Q: What surface does the binder cover, and what are the starting sequences?

A: It covers a largely helical patch on a diguanylate cyclase from Thiodiazotropha, where greasy side chains lie beside acidic ones. The binder is a nanobody, numbered sequentially along its chain. All structures and outcomes here are computed predictions, untested by experiment.

Target: MEQAIHQANRTNTAFTLIIMDVDHFKKINDELGHEIGDQVLMQLGIFLKGFLRSSDKIFRIGGEEFLILLYNTDEASSIDIAEEIRKGIEDLSLIPDRTVTVSIGVAGLSSVRDWKQWMNVCDKSLYEAKNLGRNRVVACEG

Starting nanobody: DVQLQASGGGSVQAGGSLRLSCVASQNLLIFPIIGWYRQVPGSQRERVALIFEERRTLAGSVEGRFTISRDNAKNSIYLQMNNLKPEDSAVYYCRALRGRSYWGQGTQVTVSS

Computed backbone of the complex, before any changes:
Amino acid sequence: MEQAIHQANRTNTAFTLIIMDVDHFKKINDELGHEIGDQVLMQLGIFLKGFLRSSDKIFRIGGEEFLILLYNTDEASSIDIAEEIRKGIEDLSLIPDRTVTVSIGVAGLSSVRDWKQWMNVCDKSLYEAKNLGRNRVVACEG
Amino acid sequence: DVQLQASGGGSVQAGGSLRLSCVASQNLLIFPIIGWYRQVPGSQRERVALIFEERRTLAGSVEGRFTISRDNAKNSIYLQMNNLKPEDSAVYYCRALRGRSYWGQGTQVTVSS
């Protein structure tokens, strides 16, 4: 959000962007049906809303992608938070007999100029998480 | 900050039962995930039982033998362990997850054959 960048400049407040993507979601839908896939996404939304603070923002930006904006949270702390999210989801066993995992990209605001660049940096981190084998957190290194 | 106090561990013969308790210093309703993990020396902690919303998830090795429950009025969660086996011997930890993980101090369960 452009408002987050403006607020950071005015108050020197740390913000971090997280993009989360459900690993192998097409395979879940193809093998178990879209009703099961929709239940997974709904349960993930419920988990994220309960896990995060009211000041944090959650957006669903695709079929299986979630965007999270962490207010007043630097990149290092955000990596720890993202790891807790990843591990929590793995432990939930959202589908009987199948572990559901997520890949996560993290990018702090301090290394970017605008929202579009911020999204691109975070998306590159997410892409690397998938390339390294999924079920992991990757952060942009300044 | 949240503090969790685990208790109820002990020594028991195979086939016996134990009930673990964990008391939280805060209202348990604010935690999306609460539950029990266990650890043997040299291994990572493994999930035993979780509560998420109204859903209870147990590890396959304890399904049918263990039951997780909660008492919100007492800010407590419980693990009822029946038909205990030597492989259930471990330190049991309660966990509450919101923003980060909060862990109890652990309680030792020892099952002799």

Q: The first round makes the swap F52M, in the binder's CDR2. Is that variant predicted to bind more weakly than the starting design, or more strongly?

A: Much more weakly, most likely. F52 rests against the target's I46, F47 and L92, whereas the methionine variant finds no reliable pose. A flexible chain may be a poor substitute for a flat ring there. The start remains the working design.

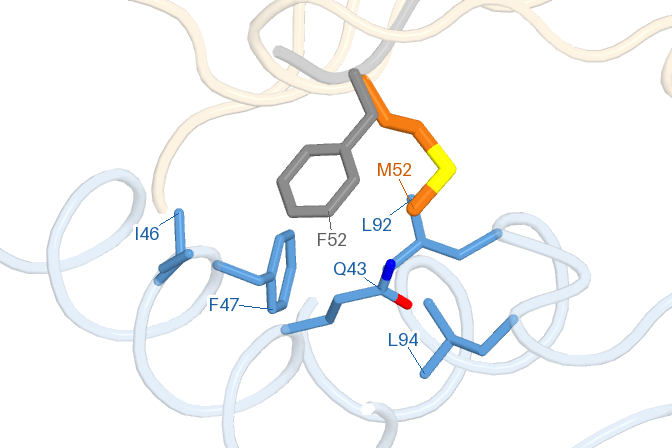
F52M laid onto the earlier pose near I46, F47 and L92, with the old side chain gray, the new one orange and target residues blue. In every panel, a dashed line is a polar contact in that particular model; only those that persist from model to model count as bonds in the text.

Q: Would S101H, in CDR3, be expected to tighten or loosen the grip?

A: Loosen it greatly, by prediction. The small serine hydrogen-bonds to the target's E84. With histidine the binder has no dependable placement, perhaps because the ring is too bulky to make that bond.

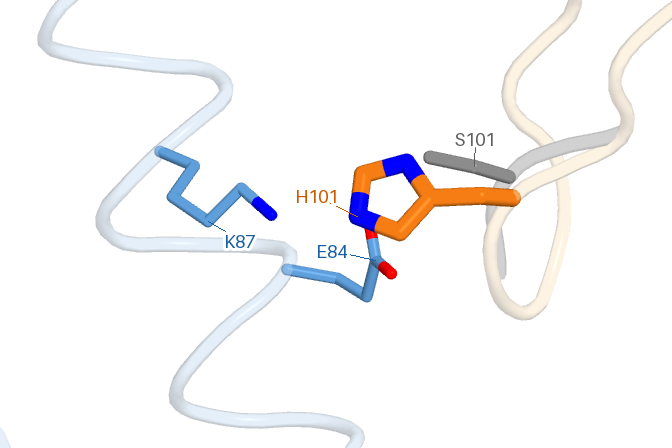
S101H overlaid on the earlier pose, beside target E84 and K87.

Q: Can F52N be regarded as beneficial?

A: No, it is predicted to be very detrimental. Asparagine offers a short polar amide where the ring meets the target's hydrophobic I46, F47 and L92, and no convincing complex emerges.

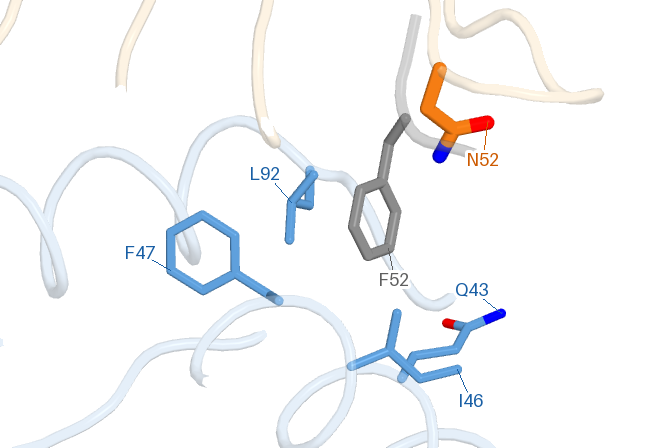
F52N overlaid on the earlier pose, among target Q43, I46, F47 and L92.

Q: Is R100Q, in CDR3, predicted to harm binding?

A: Yes, likely a great deal. The pose becomes uncertain, although R100 only grazes the target's F51 and E84. Its contacts don't explain so large a loss, but its positive charge may help near the acidic E84.

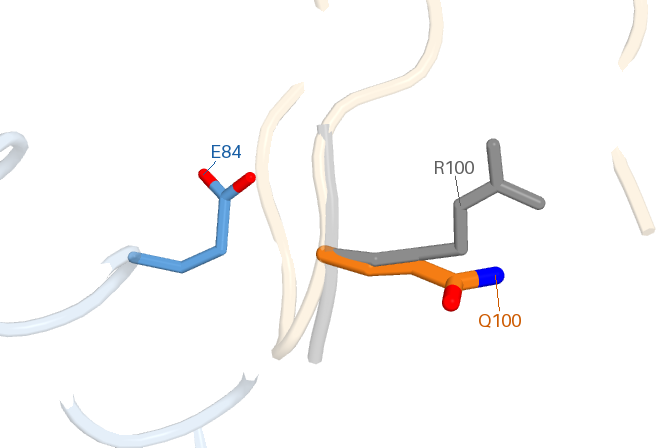
R100Q overlaid on the earlier pose, near target E84.

Q: Is R98Y, also in CDR3, expected to leave the target bound more firmly?

A: No, far less firmly in the prediction. R98 hydrogen-bonds to the backbone of the target's G50. Tyrosine cannot reproduce arginine's long, charged reach, and the variant has no well-defined pose.

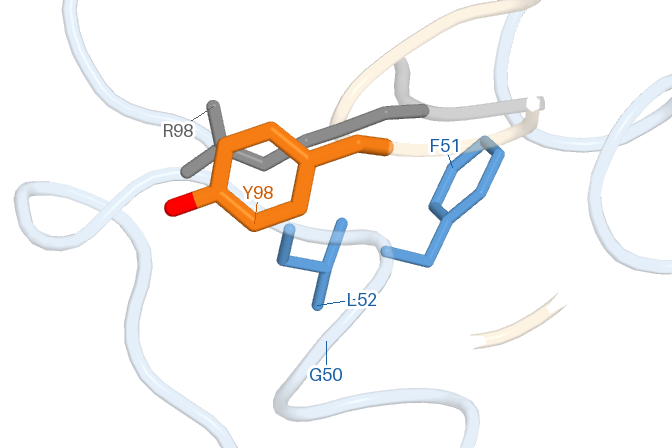
R98Y beside target G50, F51 and L52.

Q: Is L97N predicted to gain or lose affinity?

A: Likely to lose much of it. This CDR3 leucine nestles against the target's F47, F51 and E84. Asparagine is similar in size but polar, presumably a poor partner for the aromatic rings, and the binder no longer docks convincingly.

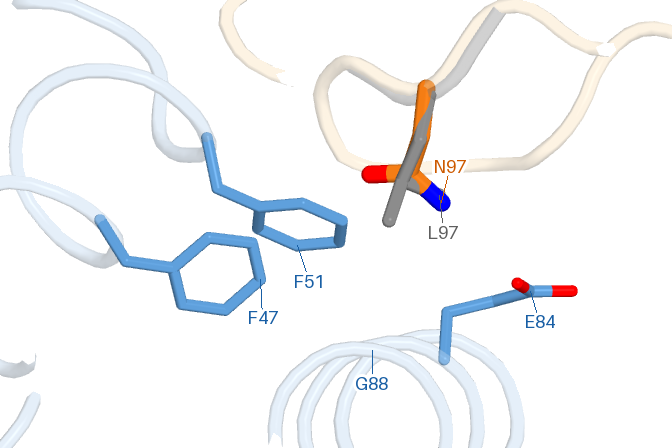
L97N overlaid on the earlier pose, near target F47, F51, E84 and G88.

Q: Would L50I, in CDR2, be expected to bind more weakly or more strongly?

A: More strongly, most likely. Leucine lies against the target's D91, while isoleucine leans on L92, plausibly a better match for a greasy side chain. The predicted gain comes even though the binder's R55 loses hydrogen bonds to the target's Q43 and L94 backbone. L50I enters the working design.

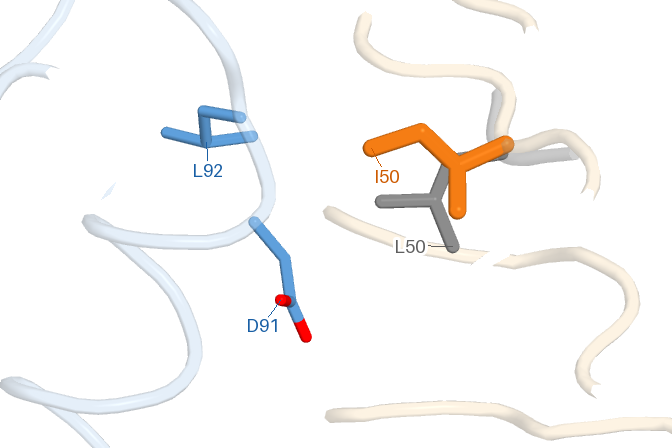
L50I beside target D91 and L92.

Q: Would P32V, in CDR1, tighten or loosen the modelled grip?

A: It is predicted to tighten it. Proline and valine both touch the target's F47, G50 and F51, so the contacts don't explain the gain. Valine may fit more snugly or let the loop relax. The working design now carries L50I and P32V.

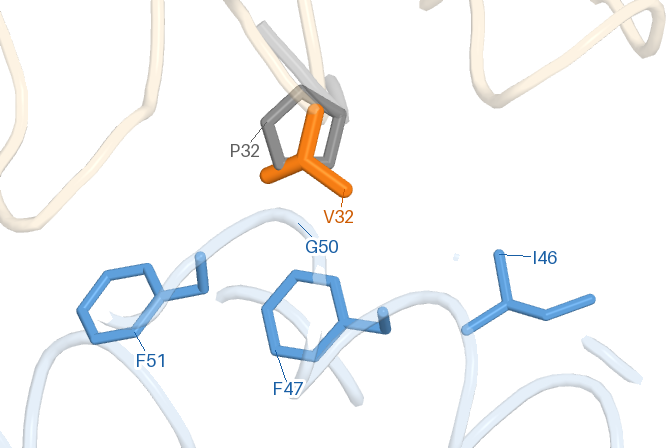
P32V beside target I46, F47, G50 and F51.

Q: Can F52Y be regarded as beneficial?

A: No, it is computed to be highly detrimental. Phenylalanine's hold on the target's I46, F47 and L92 gives way to no lasting contact. The binder shifts, and its R55 loses a hydrogen bond to the target's L92 backbone. The site seems to lack room or a partner for the added hydroxyl.

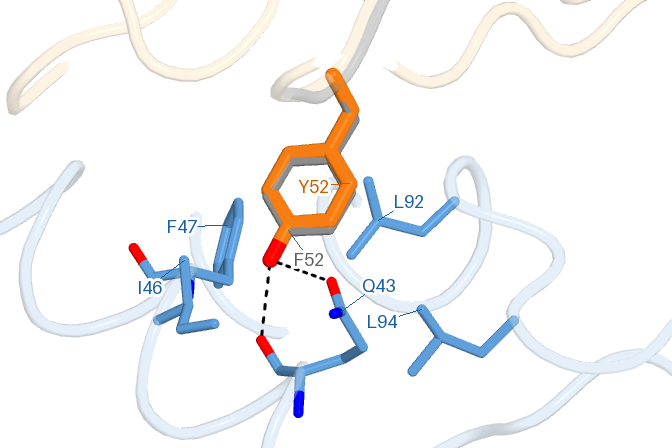
F52Y among target Q43, I46, F47, L92 and L94.

Q: Is F52Q likely to be harmful?

A: Yes, likely very harmful. Glutamine reaches farther than asparagine but still brings an amide to the greasy I46, F47 and L92 of the target, and no trustworthy pose results.

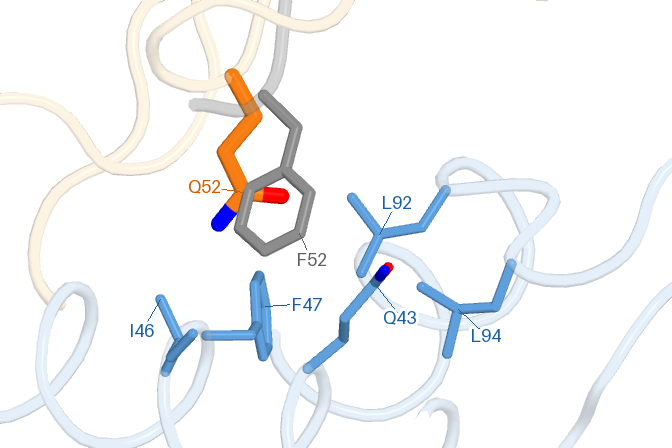
F52Q overlaid on the earlier pose, among target Q43, I46, F47, L92 and L94.

Q: Is E53L, in CDR2, predicted to leave the target bound more firmly?

A: No, less firmly, the prediction says. Leucine touches the target's I46 just as glutamate does, but the binder's F52 loses contact with I46, and R55 with the target's L94. A greasier residue here appears to unsettle its neighbours.

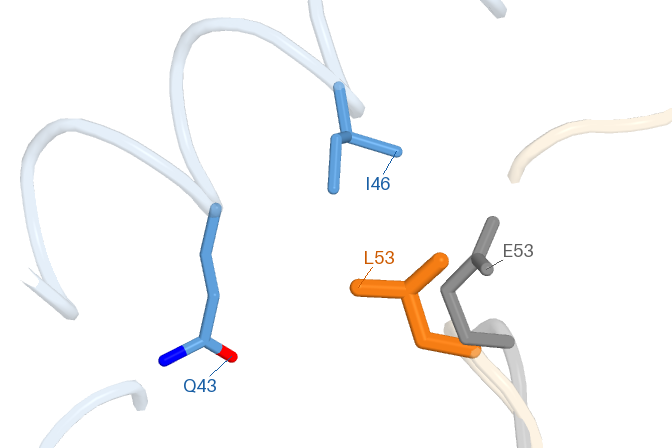
E53L beside target Q43 and I46.

Q: Is R98W expected to gain or lose affinity?

A: Likely to lose some. In the current working design R98 only brushes the target's G50 and F51, and tryptophan does the same, so contacts leave the drop unexplained. Both aromatic swaps here remove a positive charge, which may matter.

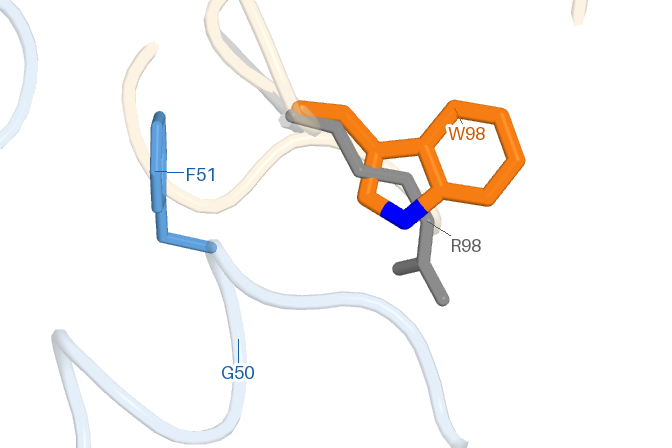
R98W beside target G50 and F51.

Q: Is F52V predicted to bind more weakly or more strongly?

A: Far more weakly, most likely. Valine is hydrophobic but probably too short to span the target's I46, F47 and L92 as the ring does, and the binder finds no settled position. Greasiness alone seems insufficient.

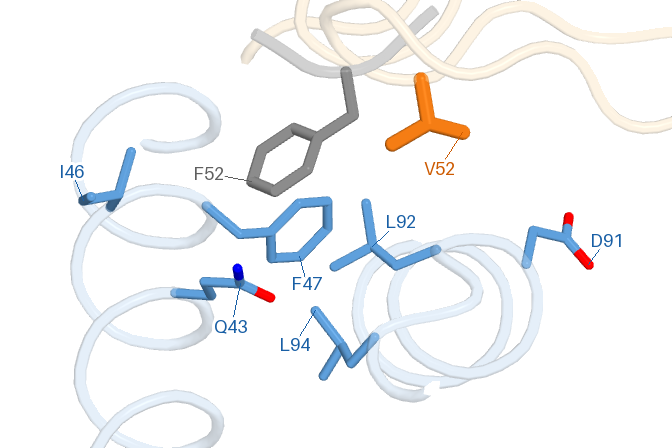
F52V overlaid on the earlier pose, with target I46, F47 and L92 among the nearby residues.

Q: Would S101E tighten or loosen the predicted grip?

A: It is expected to loosen it sharply. S101 hydrogen-bonds to the target's E84 through both side chain and backbone, while glutamate puts a negative charge beside that acid. The binder's Y37 also stops resting on the target's D91, and R55 loses its bond to the target's S93 backbone. Repulsion is a plausible cause, and histidine's result suggests size matters too.

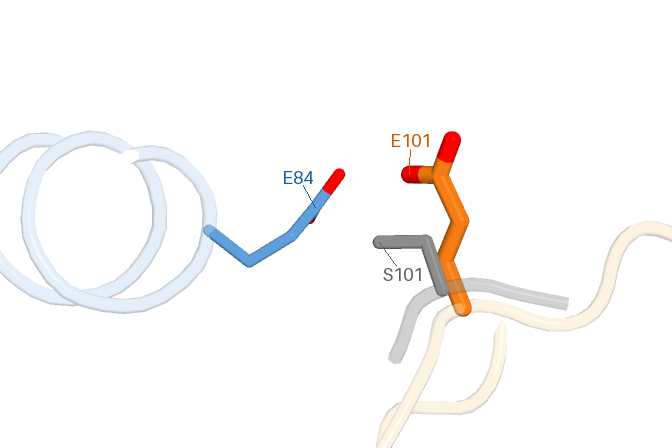
S101E beside target E84.

Q: Can L97W be regarded as beneficial?

A: No, it is predicted to be severely detrimental. Leucine fits against the target's F47 and F51, but tryptophan yields no credible pose. Taken with asparagine, this suggests a space for something nonpolar and of moderate size.

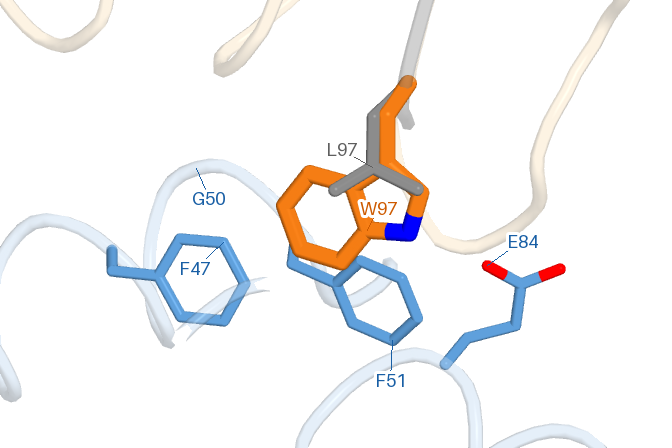
L97W overlaid on the earlier pose, near target F47, G50, F51 and E84.

Q: Is G99L, in CDR3, likely to be harmful?

A: No, likely beneficial. Glycine makes a backbone-to-backbone hydrogen bond with the target's F51. Leucine keeps it and adds contact with the target's R53 and I81, apparently covering surface that glycine leaves bare. G99L joins the working design.

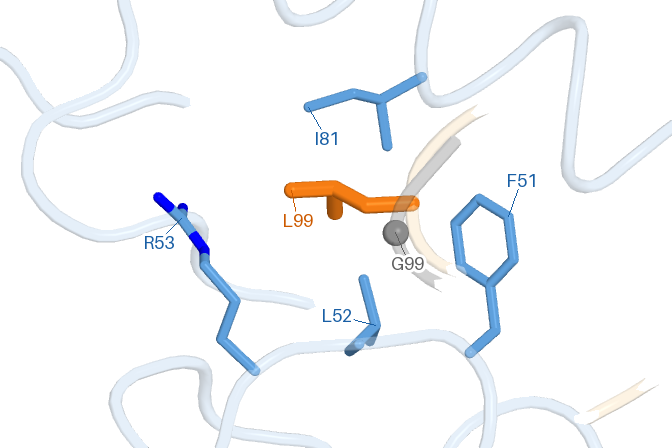
G99L beside target F51, L52, R53 and I81.

Q: Is I33T, in CDR1, expected to leave the target bound more firmly?

A: No, about as firmly, by prediction. Isoleucine touches the target's F47, G88 and L92, and threonine keeps only F47. The binder's I50 loses the target's L92, and R95 its salt bridge to D91. Meanwhile the binder's F52 gains contact with Q43, and T57 a hydrogen bond to the L92 backbone. These changes may offset each other, and I33 stays.

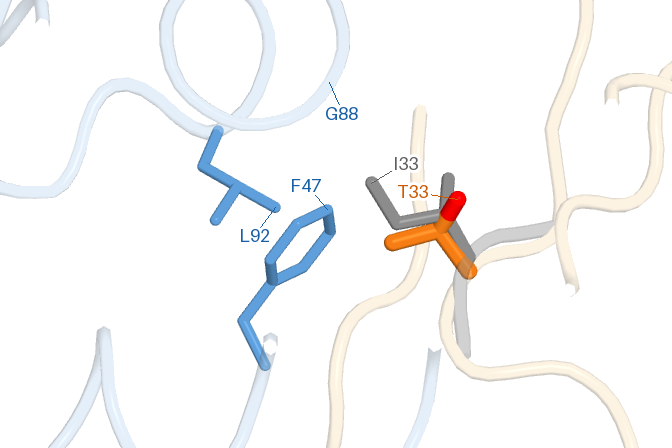
I33T beside target F47, G88 and L92.

Q: Which design comes out best overall?

A: The one with P32V, L50I and G99L. It is predicted to bind far better than the start, with a confidently modelled interface.

Final nanobody: DVQLQASGGGSVQAGGSLRLSCVASQNLLIFVIIGWYRQVPGSQRERVAIIFEERRTLAGSVEGRFTISRDNAKNSIYLQMNNLKPEDSAVYYCRALRLRSYWGQGTQVTVSS

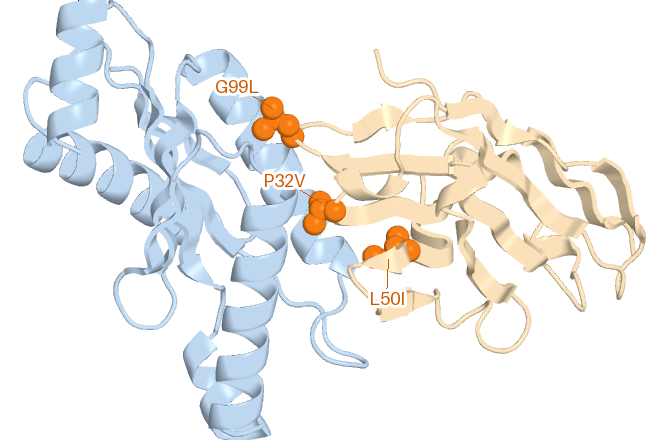
The final complex, with the target pale blue, the binder pale orange and the side chains that differ from the start as orange spheres.

Q: What does this target want from a binder?

A: The predictions favor closely fitted nonpolar side chains over the target's I46, F47, F51 and L92. On the binder, that means phenylalanine at 52, leucine at 97, valine at 32 and isoleucine at 50, with isoleucine or threonine at 33. Leucine at 99 extends the cover to the target's R53 and I81 while keeping the backbone bond to F51.

The target's acidic E84 and D91 are met by polar partners. The binder's small S101 bonds to E84, Y37 and R47 bond to D91, and R95 forms salt bridges with both, although those last three positions are not varied here.

The predictions also favor keeping the binder's E53, R98 and R100, despite their modest contacts. They argue against every replacement tried for F52, even tyrosine, against polar or oversized residues at 97, and against bulk or negative charge at 101.